Engineer: The target is an NADPH-dependent FMN reductase from Bacteria candidate phyla, with this sequence: MERLNIPVLLGTAREGRASEGPAKYIHRLLLEKDVESALIDPRDYHEKKTFEKERVQPWADIMKRADGLVIVTPEYNHGYPGPLKEMLDALYEEFARKPVAVCGVSAGMLGGARVVEQVKLVAIELHMCPIRESVYFSDVRNLFNEKGDITDPGFDARCAQMFEELFWFTRALKAGREGVVRE

The starting minibinder is: GVERAFEIFRNTMAYDIGELKRNLAEASSDEEKKKAVKWFIADAEGATDRLIKLLKKALEAMQ

The predicted pose of the binder on its target:
């Protein structure tokens, strides 16, 4: 059976790099589970003239091949960064009928819980299936050591729980898109 | 396995190299450049440690 393809979309605009640690961590865990995954930084797709085909096409190609998506985003002023919105606005059909897990990042205690819900609303409009399970990276400045290893061993289990749900939906929706689901 | 261990390492290093390039290009002082290089060294050491750990596990699984 083919490997699942589930890229990780980094939501941060580089400021403080709050989401970098969590996104790299989740990406490594996906690869360890034999999931094909690209780590997507909006800065590699940044464009002052938004939505030009030549700059959007590599992002579109990634999502066309994707079976599902993970978004890892910081919470800025109860919302999400502009660069994340630009990435979501750049495509439409490429997202359709694919599951998404949304993870939040914050310096405080809530782990981006507010922003996670806002991103799920956008995902619904894009015809995606946001899953129930999320991972919240609270107190992120103290969560990763200087080598980029997570310091709270409980996150492995939380991510495994999220991945169990994500992979189930990813397989189910992939079968649906491929016409296996009838009547 | 061995392929997955290298896949993880390659992806981490590719991201870290890109980030270092951006940080050096945007740095406005020698202090900022030093911080960027120190971050890269630490993160690269972590990536290497993780690679070696995974390769050791793969080697043990062959026994």
């Amino acid at each position: 059976m083919e490997r699942l393809n589930i890229p990780v979309l980094l939501g941060t605009a580089r400021e403080g790099r709050a989401s970098e640690g969590p996104a790299k961590y989740i990406h490594r865990l996906l690869l360890e589970k034999d999931v094909e995954s690209a780590l997507i930084d909006p800065r590699d797709y940044h464009e002052k003239k938004t939505f030009e085909k030549e700059r959007v096409q590599p992002w579109a190609d990634i999502m066309k091949r994707a079976d599902g998506l993970v978004i890892v985003t910081p919470e800025y002023n109860h919302g999400y960064p502009g660069p994340l919105k630009e990435m979501l606005d750049a495509l439409y059909e490429e997202f359709a009928r694919k599951p998404v897990a949304v993870c939040g990042v914050s310096a405080g205690m809530l782990g981006g819980a507010r922003v996670v819900e806002q991103v799920k609303l956008v995902a619904i409009e894009l015809h995606m299936c946001p899953i129930r399970e999320s991972v919240y990276f609270s107190d992120v400045r103290n969560l990763f050591n200087e080598k980029g290893d997570i310091t709270d061993p409980g996150f492995d289990a939380r991510c495994a729980q999220m991945f169990e749900e994500l992979f189930w939906f990813t397989r189910a929706l992939k079968a649906g898109r491929e016409g296996v689901v009838r009547e | 396995g061995v392929e997955r261990a290298f896949e993880i390492f390659r992806n981490t290093m590719a991201y870290d190299i890109g980030e270092l390039k951006r940080n050096l290009a945007e740095a406005s002082s020698d202090e900022e450049k030093k911080k960027a290089v120190k971050w890269f060294i630490a993160d690269a050491e972590g990536a290497t440690d993780r690679l070696i750990k995974l390769l050791k596990k793969a080697l043990e699984a062959m026994q």

Analyst: All structures and binding outcomes here are computed predictions, not laboratory measurements.

Engineer: The first round swaps binder Asp43 to Arg. Better, worse or a tie?

Analyst: Far worse, by prediction. Asp43, on helix 2, forms a salt bridge with target Lys24, and with Arg the binder has no reliable placement. Putting a positive charge opposite that lysine probably turns attraction into repulsion.

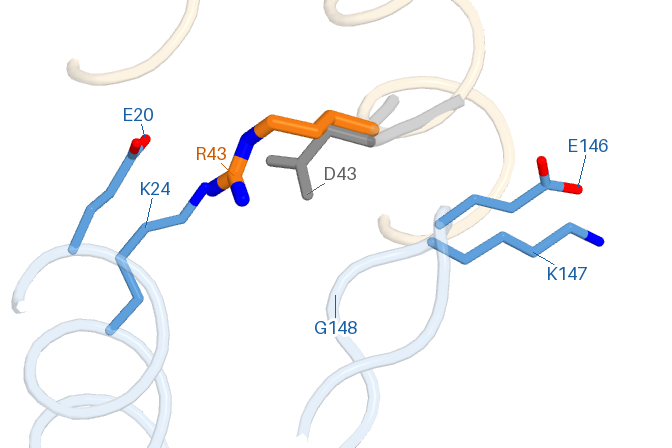
Asp43 to Arg, overlaid on the earlier pose near target Glu20 and Lys24, with the old side chain gray, the new one orange and target residues blue. Here and below, any dashes link polar atoms that lie close in one sampled model; the text goes by what most predictions agree on, which may be fewer bonds.

Engineer: Would binder Tyr15 to Leu make a stronger or weaker binder?

Analyst: Stronger, in the prediction, so it becomes the best design so far. On helix 1, Tyr15 lies against target Glu20, Lys24 and Leu39 and hydrogen-bonds to Asp41. Leu keeps only the hydrophobic contact with Leu39, so the contacts don't explain the gain.

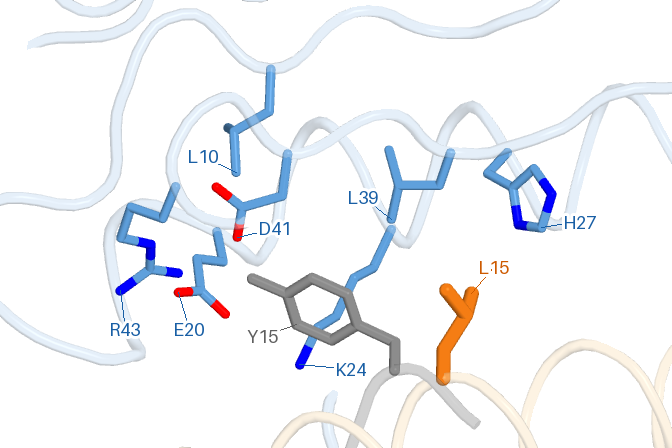
Tyr15 to Leu, with target Glu20, Lys24, Leu39 and Asp41.

Engineer: With Leu15 in place, does binder Arg22 to Tyr improve or spoil binding?

Analyst: It is predicted to spoil it badly. Arg22, on helix 1, pairs with target Asp41 and rests against target Arg43 despite their like charges. Tyr cannot supply that salt bridge, which may be why no convincing complex emerges.

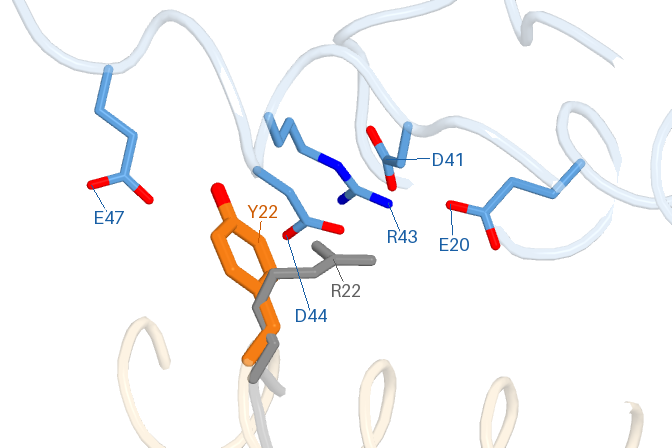
Arg22 to Tyr, with target Asp41, Arg43 and Asp44.

Engineer: Is binder Ile8 to Leu an upgrade or a downgrade?

Analyst: A predicted downgrade. Ile8, on helix 1, sits against target Leu31 and Glu32, while Leu meets Arg28 and Leu31. Binder Glu7 also loses its salt bridge to target Arg3. The different branching may fit less well, but these contacts don't settle the cause.

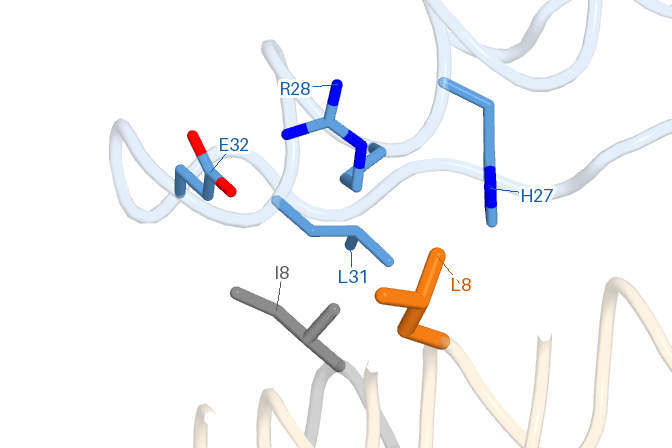
Ile8 to Leu, with target Arg28, Leu31 and Glu32.

Engineer: True or false: binder Ile8 to Asp together with Trp39 to Asp would favor binding.

Analyst: False; predicted binding is far worse. Asp8 gains a salt bridge to target Arg28, and Asp39, on helix 2, gains one to target Arg17, where Trp rested. However, binder positions 8 and 11 both lose touch with target Leu31. The new charge pairs may not repay that lost packing, though neither swap can be blamed alone.

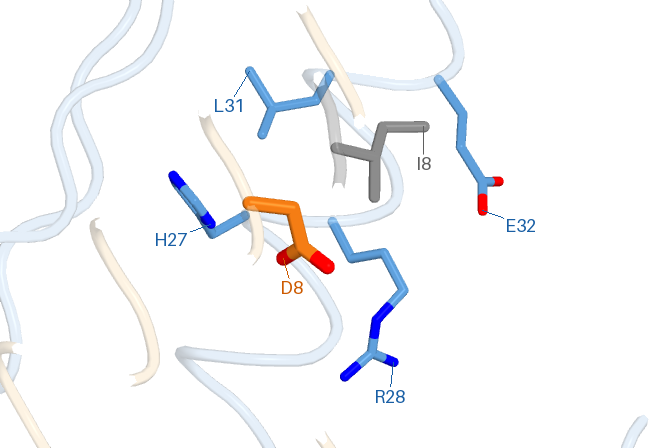
Ile8 to Asp, with target Arg28, Leu31 and Glu32.

Engineer: Is binder Thr12 to Pro plus Arg50 to Asn an upgrade over the best design so far?

Analyst: No, it's a large predicted downgrade, with no dependable bound arrangement. Thr12 only grazes target Arg28, whereas Arg50, on helix 2, lies against it and pairs with target Asp149. Proline could disrupt helix 1, and Asn removes the charge, so either could be responsible.

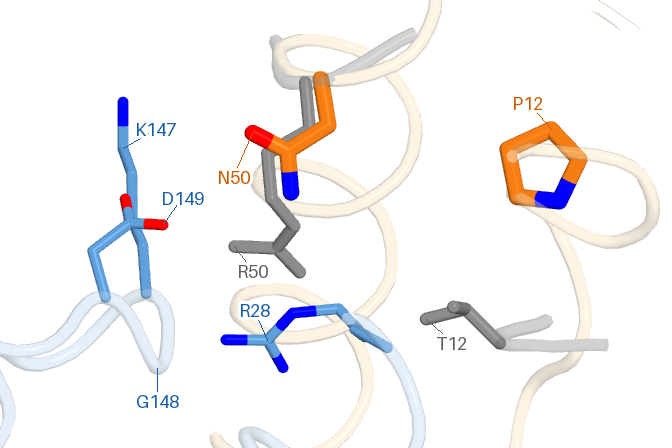
Thr12 to Pro and Arg50 to Asn, overlaid on the earlier pose near target Arg28 and Asp149.

Engineer: How would you tag binder Trp39 to Gln: better, worse or tie?

Analyst: A predicted tie, so Trp stays. Gln gives up the packing against target Arg17 and just brushes target Glu146. Binder Asp43 loses a salt bridge to Arg17, while binder Asp16 gains one to target Lys24. The large ring appears dispensable.

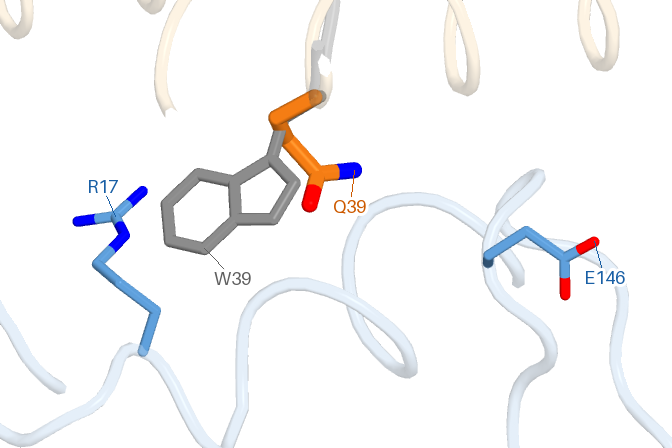
Trp39 to Gln, with target Arg17 and Glu146.

Engineer: With Arg4 to Lys and Arg50 to Trp, is the binder stronger or weaker?

Analyst: Much weaker, by prediction, and its position becomes uncertain. Arg4, early in helix 1, touches target Glu32 and pairs with Asp34. Lys keeps that charge with less reach, while Trp50 cannot form the salt bridge to target Asp149. This round doesn't separate their effects.

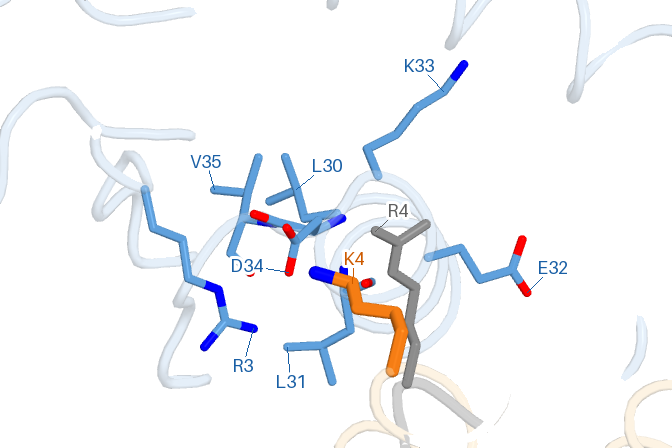
Arg4 to Lys, overlaid on the earlier pose near target Glu32 and Asp34.

Engineer: Do binder Arg22 to Glu and Glu45 to Asp tend to improve or spoil binding?

Analyst: They are expected to spoil it severely, leaving no trustworthy pose. Glu22 puts an acid where Arg paired with target Asp41, so repulsion is plausible. Asp45 also shortens a helix 2 side chain that leans on target Lys147.

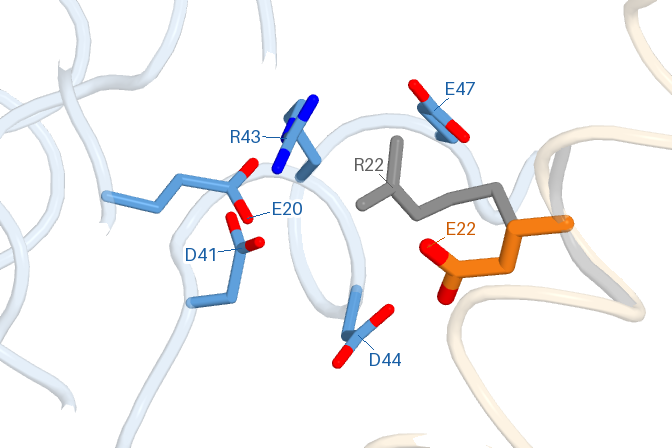
Arg22 to Glu, overlaid on the earlier pose near target Asp41, Arg43 and Asp44.

Engineer: Upgrade or downgrade for binder Thr12 to Glu?

Analyst: Neither; the prediction is a sideways move, and Thr stays. Glu makes fuller contact with target Arg28, and binder Asp16 pairs with target Lys24, but these additions bring no clear benefit.

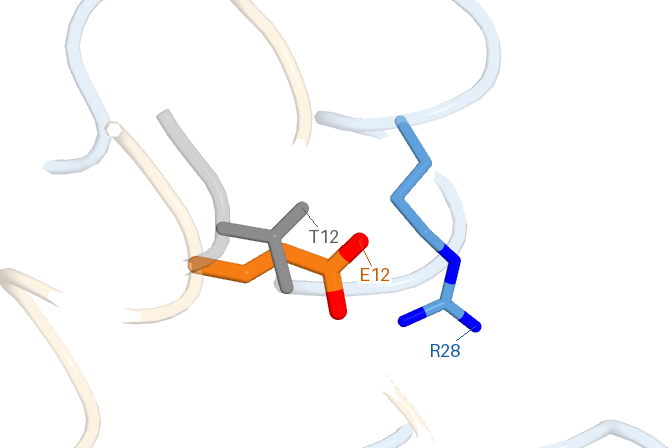
Thr12 to Glu, with target Arg28.

Engineer: True or false: binder Ile8 to Tyr would favor binding.

Analyst: False; modelled binding is about the same, so Ile stays. Tyr keeps target Leu31 and trades Glu32 for Arg28. Leu makes the same trade and fares worse, which suggests that side-chain shape matters beyond which residues are touched.

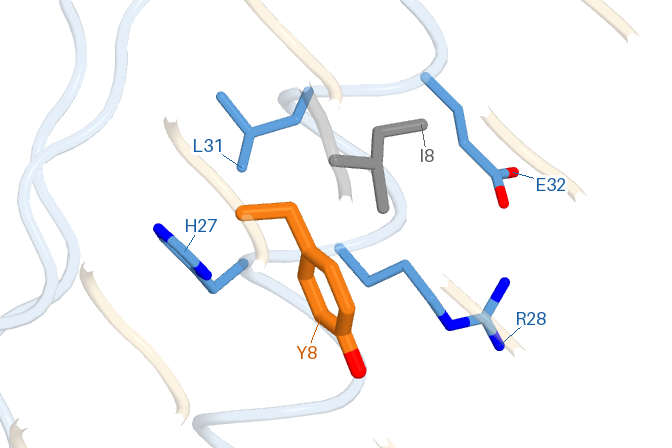
Ile8 to Tyr, with target Arg28, Leu31 and Glu32.

Engineer: Is binder Arg22 to Ile with Glu45 to Asp an upgrade?

Analyst: No, it's a steep downgrade in the prediction. Ile22 still touches target Arg43 but loses the salt bridge to Asp41. Asp45 gains one to target Lys147, and others appear elsewhere, without rescuing the design. Losing Arg22 is a likely cause, although Asp45 is not examined alone.

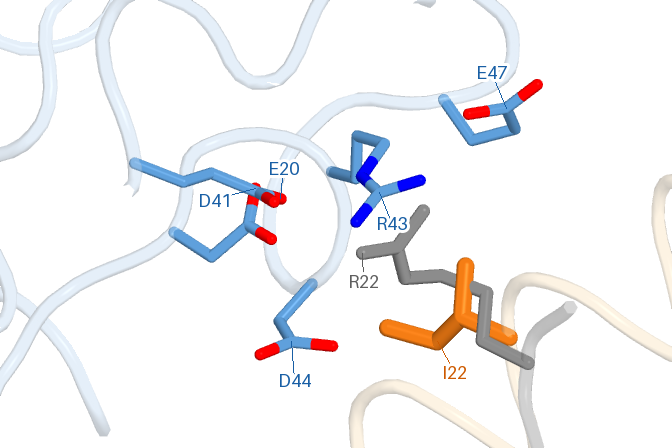
Arg22 to Ile, with target Asp41, Arg43 and Asp44.

Engineer: Binder Arg50 to Gln, by itself: better, worse or tie?

Analyst: Far worse, as computed, with no well-defined complex. Gln is polar but shorter and neutral, so it cannot replace the salt bridge to target Asp149. Arg's charge and reach seem to outweigh any repulsion from nearby target Arg28.

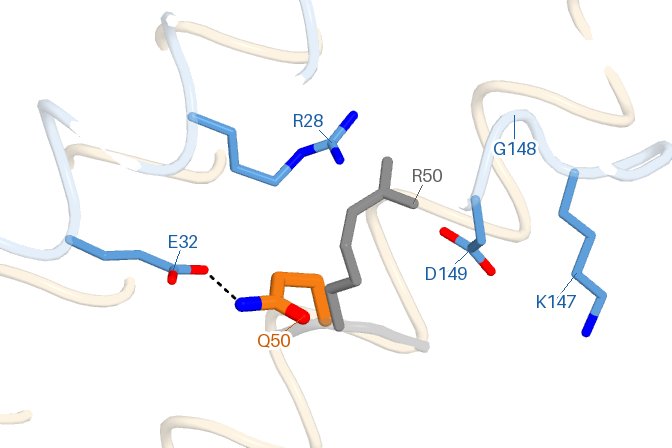
Arg50 to Gln, overlaid on the earlier pose near target Arg28 and Asp149.

Engineer: Would Arg22 to Tyr plus Ala42 to Glu leave the binder stronger or weaker?

Analyst: Much weaker is the prediction, with no reliable placement. Ala42, on helix 2, only skims target Glu146 and Lys147. Tyr22 removes the charge that pairs with target Asp41 and is very damaging alone, so this says little about Glu42.

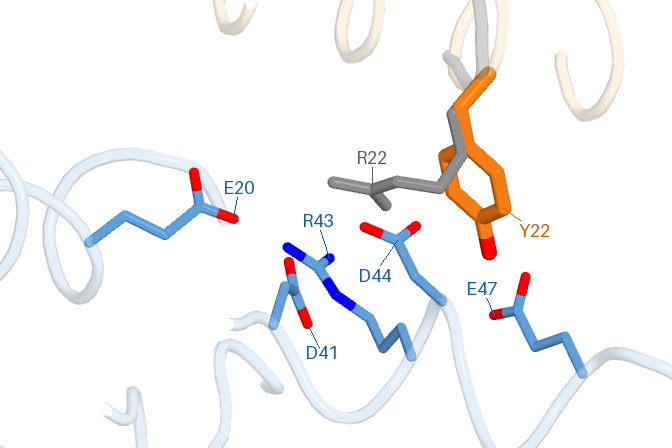
Arg22 to Tyr, overlaid on the earlier pose near target Asp41, Arg43 and Asp44.

Engineer: Do binder Trp39 to Lys and Asp43 to Glu improve or spoil binding?

Analyst: They are predicted to improve it, and both join Leu15 in the best design so far. Beforehand, Trp39 rests on target Arg17 and Asp43 pairs with it. Now Lys39 forms a salt bridge with target Glu20, and Glu43 with target Lys24. These complementary charges may outweigh Glu43's closeness to Glu20 and binder Arg22's lost bridge to target Asp41. The credit belongs to the pair.

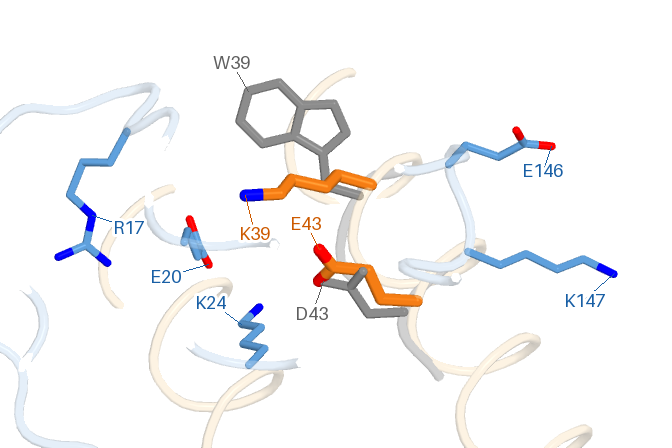
Trp39 to Lys and Asp43 to Glu, with target Arg17, Glu20 and Lys24.

Engineer: On that design, is binder Asn11 to Gln with Leu15 to Tyr an upgrade or a downgrade?

Analyst: A predicted upgrade, and both are kept. Asn11, on helix 1, touches target His27 and Leu31; the longer Gln hydrogen-bonds to His27 and the backbone of target Ser37. Tyr15 extends beyond target Leu39 to Glu20, Lys24 and Asp41, hydrogen-bonding to that aspartate. Since Leu beats Tyr earlier, either Gln11 drives the gain or Tyr's value depends on its surroundings.

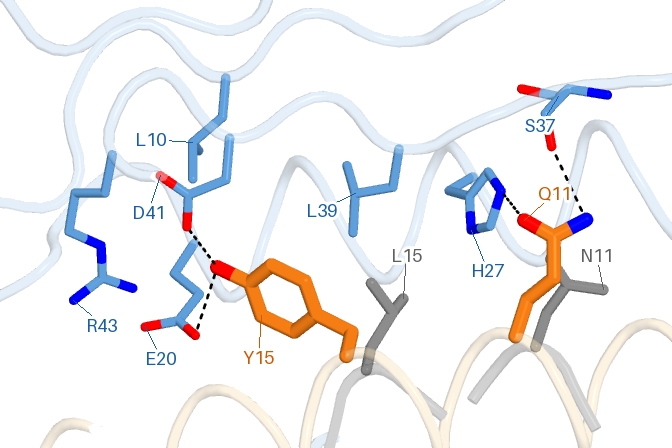
Asn11 to Gln and Leu15 to Tyr, with target His27, Ser37, Leu39 and Asp41.

Engineer: True or false: binder Lys34 to Ala would favor binding.

Analyst: False; predicted binding is essentially unchanged, and Lys stays. Neither side chain makes a lasting target contact from this spot on helix 2.

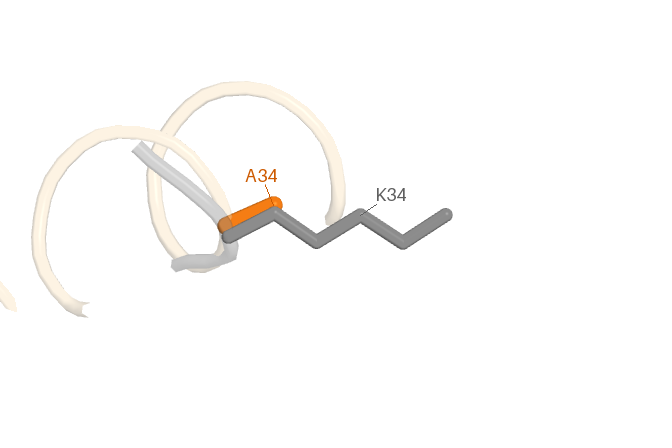
Lys34 to Ala, with no target residue close enough to be drawn.

Engineer: Which design is best overall?

Analyst: The one carrying Gln11, Lys39 and Glu43, with Tyr15 as at the start. It is predicted to bind far better than the starting design, with a confidently modelled interface. Its sequence is: GVERAFEIFRQTMAYDIGELKRNLAEASSDEEKKKAVKKFIAEAEGATDRLIKLLKKALEAMQ

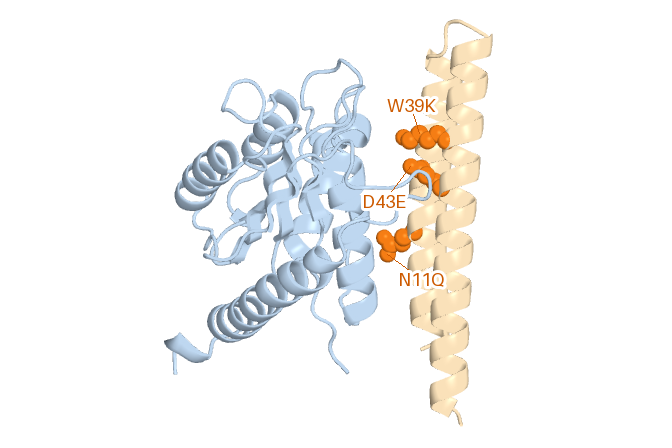
The whole final complex, with the target pale blue, the binder pale orange and side chains that differ from the start as orange spheres.

Engineer: What does this target want from a binder?

Analyst: The predictions most clearly favor three charged binder positions: Arg22 near target Asp41 and Asp44, Arg50 at target Asp149, and an acid at 43 facing target Lys24. Glu43 does well together with Lys39, which reaches target Glu20.

Along helix 1, they favor Ile or Tyr at 8 against target Leu31, and Gln11 combined with Tyr15 for hydrogen bonds to target His27, Ser37 and Asp41. Binder Arg4, Asp16 and Asp49 pair with target Asp34, Lys24 and Lys147 respectively, though no round isolates their worth.

The predictions argue against replacing binder Arg22 or Arg50, putting Arg at 43 or Leu at 8, and placing Asp at both 8 and 39. They also caution against judging by added salt bridges, since variants that gain them can still fare far worse.